# Side-chain swaps in a minibinder for a RelE/ParE family toxin

The target is a type II toxin-antitoxin system RelE/ParE family toxin.

Target sequence: MKRFKIRFTPEASSMISRLSPETKQLIKDALKTLQKNPFLGDDLHEELASFKSFKPKRYRIIYAVDEEKAYINIYYIGHRRDVYEQFRLLLDDLKKPI

Starting binder: MLEPARREKLRKGEALLRRLEREARRIMAAARGEAGRERAKERVDKMFLEGFFLVVMEKERLNALAAQ

This is the structural model for those sequences.
């Protein structure tokens, strides 16, 4: 059985750090489920078709699977109603100097 | 100083966000009843999520280039 390693982008790590302990546990359980079956998520549309969405309760985990390296790369974790705020925060981060 | 590629993607991301905000306003204004408002909120949330990933996809590429 191939074991996939979970990796987080800096953005996803920041999103996790802001979650309550209860929500962090929900996400940890969901990630364990994805490690057992990385392809459970639904594909996103068009340009984003290489990404998958897994939806534990009212949360969304957006990720991609690198089968060759056995990685699950996590790009987004959040409650559906927080998406607008996350979009604004990401744009603000892009304004910062390198 | 931002690289030219980052500046262009930031411009595209900001323009996309403004368009999505206008469309979200239209969707919410057209919604009727409690169920209609709930469906409109879900549509709006999905729309912003997809816009967010267009910007994240570019940011991840930039981060990968910077790491190499």
């Amino acid at each position: 059985m191939k074991r996939f390693k979970i990796r987080f982008t800096p953005e996803a790590s920041s999103m996790i750090s802001r979650l309550s302990p209860e929500t962090k546990q929900l996400i940890k359980d969901a990630l364990k489920t994805l490690q057992k079956n990385p392809f459970l998520g639904d594909d996103l549309h068009e340009e984003l078709a290489s990404f998958k969405s897994f939806k534990p309760k009212r949360y969304r985990i957006i990720y991609a699977v690198d089968e060759e390296k056995a990685y699950i790369n996590i790009y987004y974790i959040g409650h559906r109603r927080d998406v607008y705020e996350q979009f604004r925060l990401l744009l603000d981060d892009l304004k910062k100097p390198i | 100083m931002l690289e030219p590629a980052r500046r262009e993607k930031l411009r595209k991301g900001e323009a996309l966000l403004r368009r999505l905000e206008r469309e979200a306003r239209r969707i919410m204004a057209a919604a009727r009843g409690e169920a209609g408002r709930e469906r409109a909120k879900e549509r709006v949330d999905k729309m912003f999520l997809e816009g967010f990933f267009l910007v994240v996809m570019e940011k991840e590429r930039l981060n990968a280039l910077a790491a190499q």

Every structure here is predicted, and every outcome comes from comparing computed interfaces rather than from measurement.

## Variant 1: L2F, L17D and F52V

Problem: How does the starting binder respond to L2F in its opening loop, L17D in helix 1 and F52V in helix 2?

Solution: The variant ranks worse, so the starting design remains the current lead. Binder L17 and F52 both rest on the target's F87 and its neighbors, while L2 only grazes the target. The variant has no reliable pose, but adding charge and removing bulk at this hydrophobic patch plausibly spoils the packing.

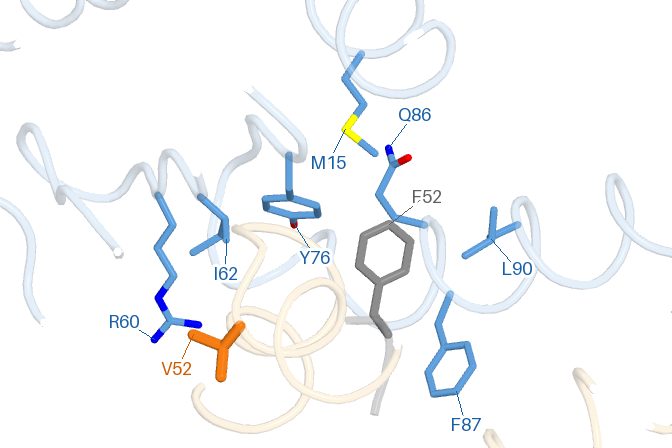
F52V laid onto the earlier design's pose, with the old side chain gray, the new one orange and target residues, including Y76, F87 and L90, blue. Only one of the repeated predictions is pictured each time, with dashes for its possible hydrogen bonds; the text goes by what most predictions agree on, which may be fewer bonds.

## Variant 2: R6F, E21G and M57Q

Problem: What happens when R6F and E21G in helix 1 join M57Q in helix 2?

Solution: The modelled interface deteriorates. The swaps remove binder R6, which hydrogen-bonds to the backbone of target L94 and K96, binder E21, which engages target Y84 and R88, and binder M57, which touches target F51. Lost polar contacts may be responsible, though the new pose is too uncertain to tell.

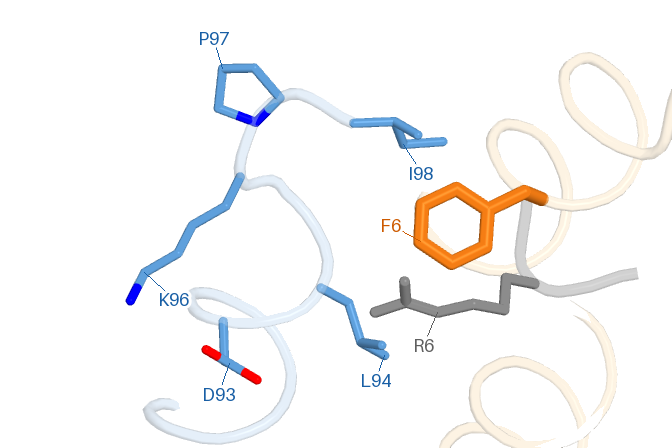
R6F beside target L94, K96 and I98.

## Variant 3: K46W

Problem: What does K46W do on helix 2?

Solution: It is predicted to be deleterious. Binder K46 has no consistent partner and the variant cannot be placed confidently, so contacts do not explain the result. Tryptophan may simply be too bulky here.

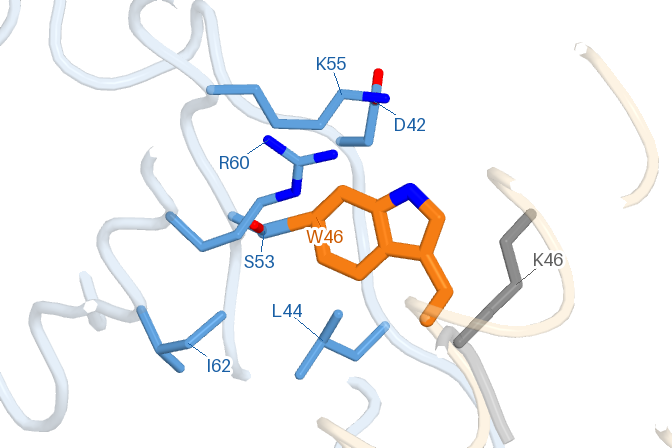
K46W near target L44, R60 and I62.

## Variant 4: E38R

Problem: How does the charge reversal E38R in helix 2 fare?

Solution: It scores below the current lead. Binder E38 forms a salt bridge with target R80, whereas the arginine variant has no dependable pose. Repulsion between positive charges is a reasonable guess at the cause.

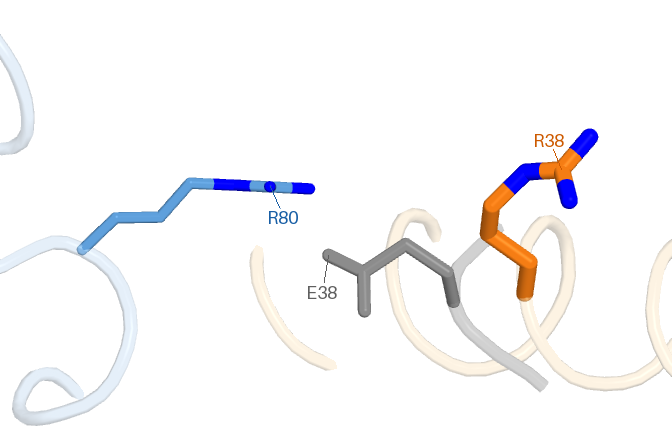
E38R with target R80.

## Variant 5: F53L

Problem: What follows from F53L, which trades a ring for a branched side chain in helix 2?

Solution: The variant ranks far better and becomes the current lead. Binder F53 lies against target L48, I62 and Y75, and leucine keeps L48 and I62 while letting go of Y75. The smaller hydrophobic side chain probably fits more comfortably. The gain comes even though binder E38 loses its bridge to target R80, suggesting that this bridge is dispensable.

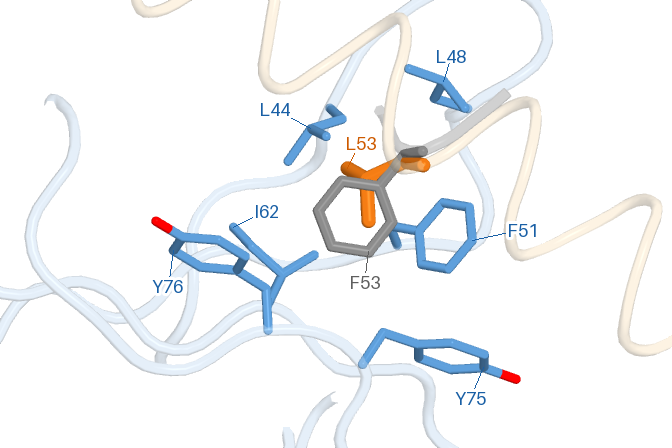
F53L among target L48, I62 and Y75.

## Variant 6: M57R

Problem: With L53 in place, what is the effect of M57R, one turn along helix 2?

Solution: The swap is predicted to be neutral and is not kept. Arginine retains methionine's contact with target F51 and adds a hydrogen bond to the backbone of target E47. Meanwhile, binder L53 parts from target L48, which may offset the new bond.

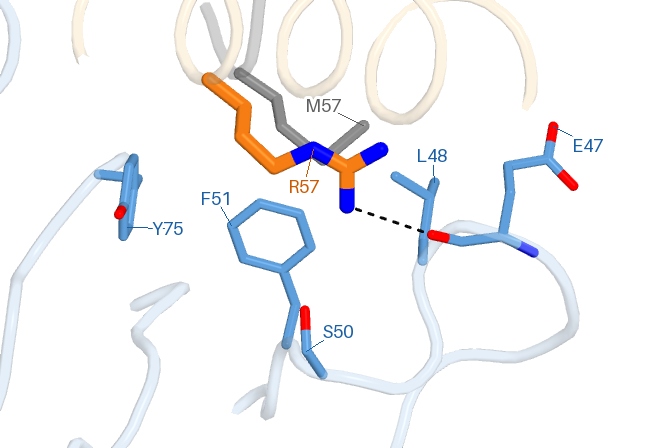
M57R beside target E47, S50 and F51.

## Variant 7: L53A

Problem: How does the binder respond when L53A trims this helix 2 side chain to a methyl group?

Solution: It ranks about the same, and leucine stays. Position 53 exchanges target L48 and I62 for F51 and Y75, while binder L54 moves from target L48 to F51. Such repacking may make up for the missing bulk.

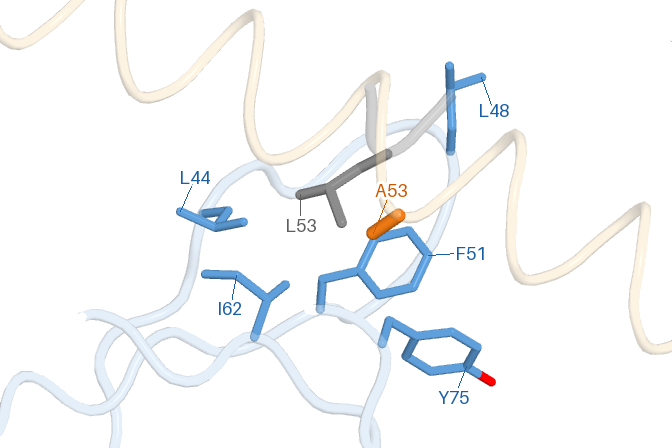
L53A among target L48, F51, I62 and Y75.

## Variant 8: L10M, E21F and F48M

Problem: What comes of combining L10M and E21F in helix 1 with F48M in helix 2?

Solution: Predicted affinity is lower. Binder M10 keeps target L94 but loses L91 and K95. Binder F21 reaches target F87 but cannot make glutamate's hydrogen bond to target Y84, and binder M48 adds target V83. The losses seem to outweigh the added packing, although no swap can be singled out.

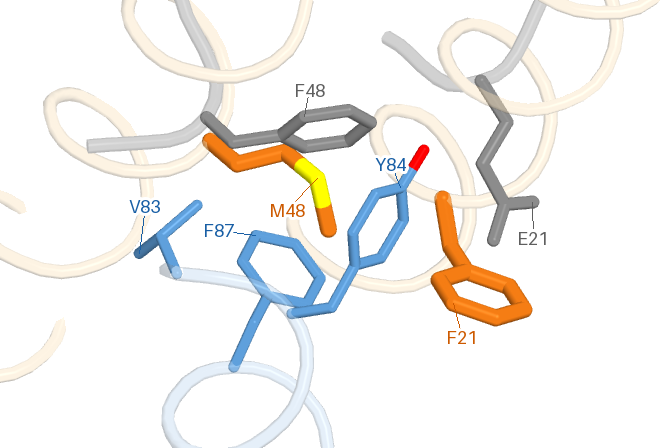
F48M and E21F with target V83, Y84 and F87.

## Variant 9: F48I

Problem: Where does F48I, alone on helix 2, leave the design?

Solution: The modelled interface improves, making this the current lead. Isoleucine keeps target Y84 and exchanges F87 for V83. The whole pose shifts too: binder A24 meets target Y84 and binder E38 pairs with target R81, while binder L10, L16 and L17 lose some packing. The benefit may owe as much to this repositioning as to isoleucine's own fit.

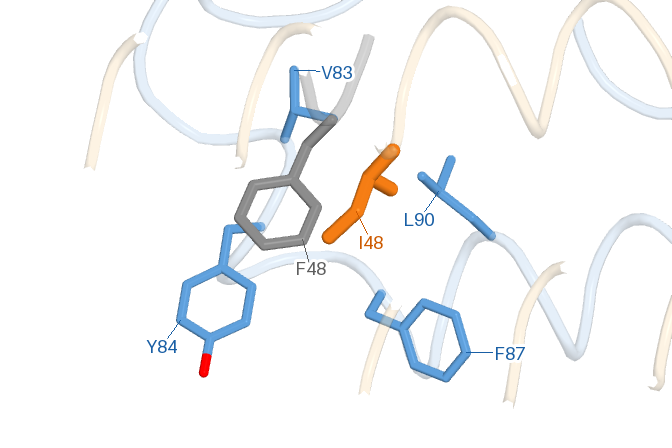
F48I beside target V83, Y84 and F87.

## Variant 10: E21K, K41N and F52T

Problem: How do E21K in helix 1 and K41N and F52T in helix 2 act together?

Solution: The variant scores far below the current lead and has no trustworthy pose. Binder F52 nestles among target residues including M15, Y76 and L90, a space that small, polar threonine is unlikely to fill. Binder K41's salt bridge to target E85 and binder E21's contact with target F87 are also at stake.

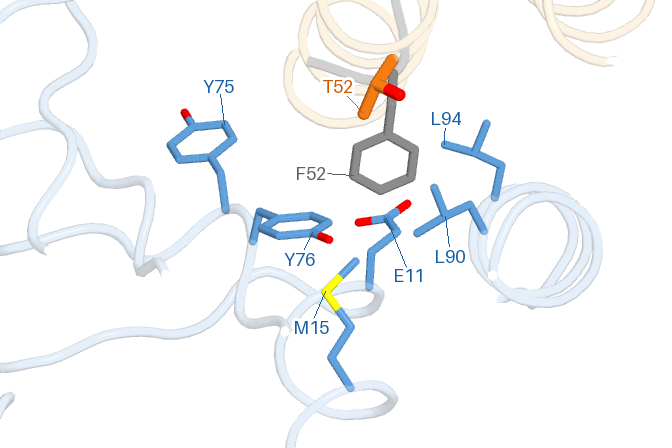
F52T laid onto the earlier design's pose, near target M15, Y76 and L90.

## Variant 11: R25E, E50Q and L53F

Problem: What results from R25E in helix 1 with E50Q and L53F in helix 2?

Solution: The combination is predicted to be strongly deleterious, and its pose is uncertain. In the current lead, binder R25 just brushes target Y84, binder E50 leans on target L48, and binder L53 meets target I62. The returning phenylalanine is a natural suspect given variant 5, but the charge changes could contribute.

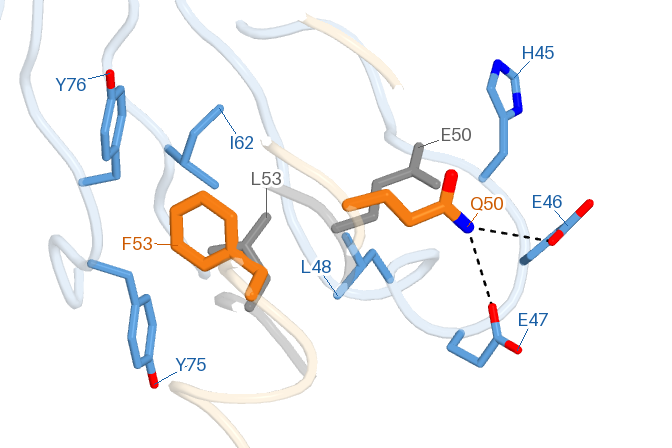
L53F and E50Q near target E47, L48 and I62.

## Variant 12: K9L, I48F and M57R

Problem: How does the design fare with K9L in helix 1 plus I48F and M57R in helix 2?

Solution: Predicted affinity is much higher, and all three swaps pass into the current lead. Binder K9 has no regular partner, but leucine there settles against the hydrophobic target L94. Binder R57 keeps target F51 and hydrogen-bonds to target S50 and the backbone of E47. The restored F48 holds target Y84 and gives up V83.

The pose shifts again, bringing binder R6 to target D93 and L94, and binder L10 to target L91. Earlier, M57R alone is neutral and isoleucine outranks phenylalanine at position 48, so K9L is a tempting explanation, but no variant isolates it.

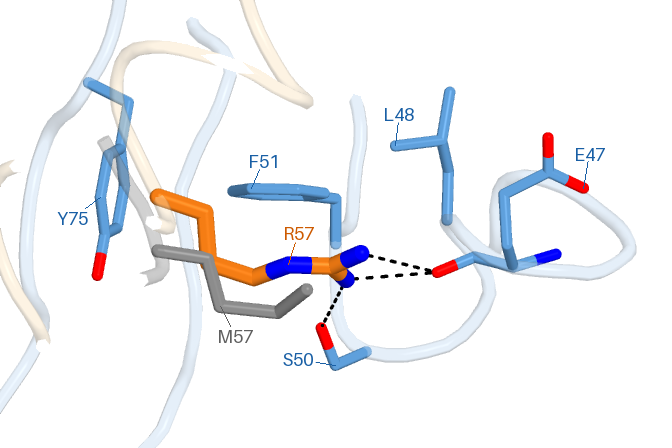
M57R with target E47, S50 and F51.

## Variant 13: D45T, K59N and E60Y

Problem: What happens when D45T, K59N and E60Y replace charged residues along helix 2?

Solution: The modelled interface deteriorates sharply. Binder T45 still touches target R80 but lacks aspartate's salt bridge. Binder N59 offers a hydrogen bond to target E11 in place of lysine's bridges to E11 and D93. Binder Y60 removes a negative charge near target E11 but loses target Y75. The missing charge pairs are the likeliest cause.

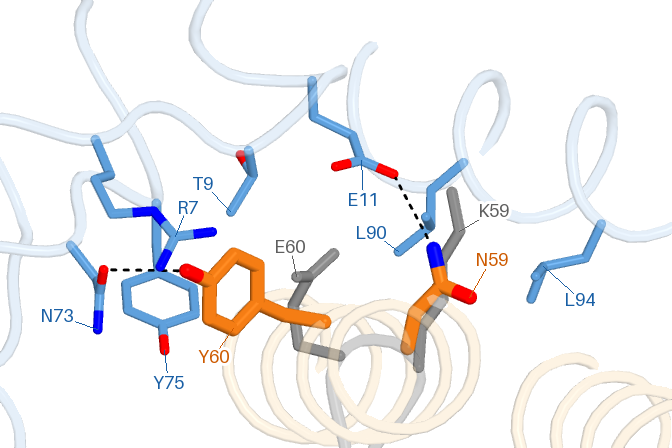
E60Y and K59N near target T9, E11 and Y75.

## Variant 14: K46Q

Problem: What is the effect of K46Q on helix 2?

Solution: The variant scores about level with the current lead and is set aside. Lysine only skims target R80, whereas glutamine hydrogen-bonds to target R60. That bond may be worth little more than the bonds to water it replaces.

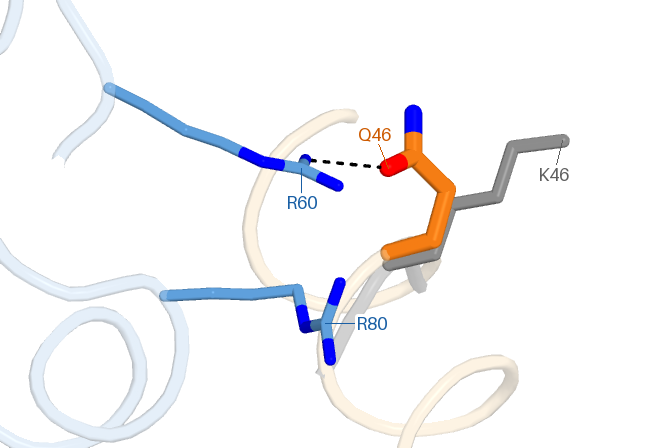
K46Q with target R60 and R80.

## Variant 15: E60G

Problem: How does removing a helix 2 side chain through E60G play out?

Solution: Predicted affinity is essentially unchanged, so E60 stays. This glutamate lies against target T9 and Y75 but also close to the negatively charged target E11. Glycine gives up both the packing and the likely repulsion, and these may cancel.

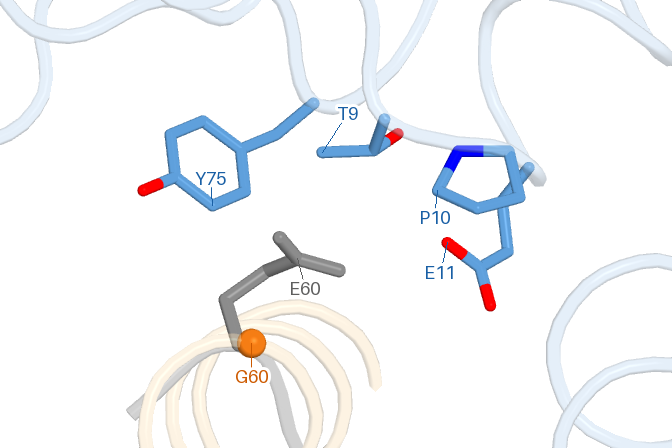
E60G beside target T9, E11 and Y75.

## Variant 16: E42D, L49K and L53N

Problem: What do E42D, L49K and L53N do together on helix 2?

Solution: The variant ranks far worse and cannot be positioned reliably. Binder L49 sits against target I62, Y76 and V83, and binder L53 against target F51 and I62, while E42 hardly reaches the target. Burying a charge and a polar amide on this hydrophobic surface is probably costly.

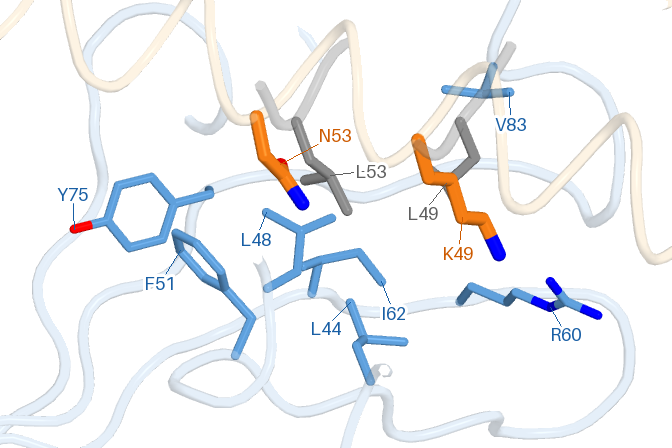
L49K and L53N among target F51, R60, I62 and V83.

## Variant 17: D45N, G51A and V55L

Problem: How does helix 2 respond to D45N, G51A and V55L?

Solution: This set scores below the current lead. Binder N45 stays against target R80 but loses the salt bridge. Binder A51 presses on target F87, which glycine only grazes, and binder L55 keeps valine's partners, target F87 and L90. The lost charge may matter, as may the added bulk, since binder L17 and E60 also part from target Y84 and Y75, respectively.

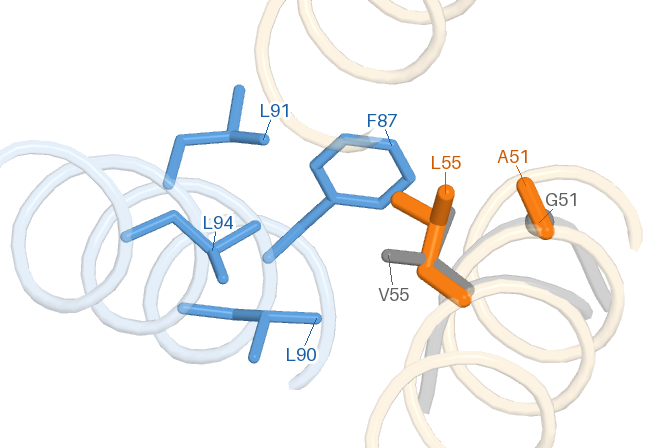
V55L and G51A beside target F87 and L90.

## The final design: K9L, F53L and M57R

Variant 12 is the best overall. It ranks far better than the start, and its interface is predicted with confidence. It carries K9L, F53L and M57R, with position 48 back at phenylalanine.

Final sequence: MLEPARRELLRKGEALLRRLEREARRIMAAARGEAGRERAKERVDKMFLEGFLLVVREKERLNALAAQ

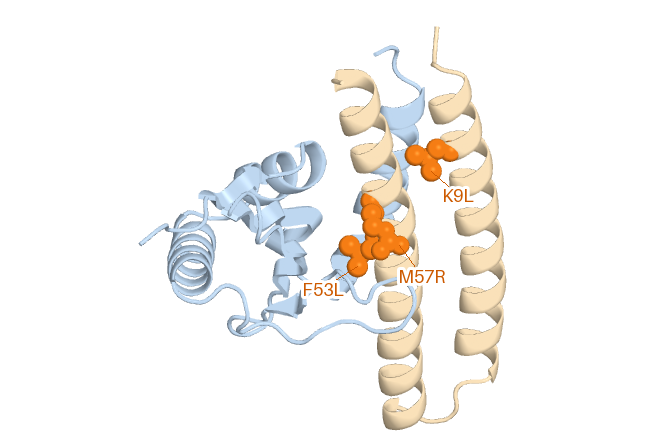
The final complex, with the target pale blue, the binder pale orange and the side chains from K9L, F53L and M57R as orange spheres.

## What this target wants from a binder

The predictions favor a hydrophobic face on helix 2, where binder L49, F52, L53 and V55 cover target I62, Y76, V83, F87 and L90. Position 53 gives the clearest lesson: leucine ranks far above phenylalanine, and alanine does about as well as leucine. Position 48 accommodates isoleucine or phenylalanine against target Y84, with isoleucine ahead in the only direct comparison. From helix 1, binder L9, L10 and L17 extend the nonpolar surface over target F87, L91 and L94.

Around this core, the favored designs match the target's charges, with an acid at binder position 45 for target R80 and a base at 59 for target E11 and D93. Binder R6, E21 and R57 supply hydrogen bonds. Support for these choices, and for most of the core, comes from combined swaps, so individual contributions remain uncertain.

The predictions argue against phenylalanine at binder position 53, tryptophan at 46 and arginine at 38. Less directly, they discourage shrinking F52 or putting polar side chains at 17, 49, 52 and 53. An extra hydrogen bond, as with K46Q or M57R alone, is not enough to raise predicted affinity.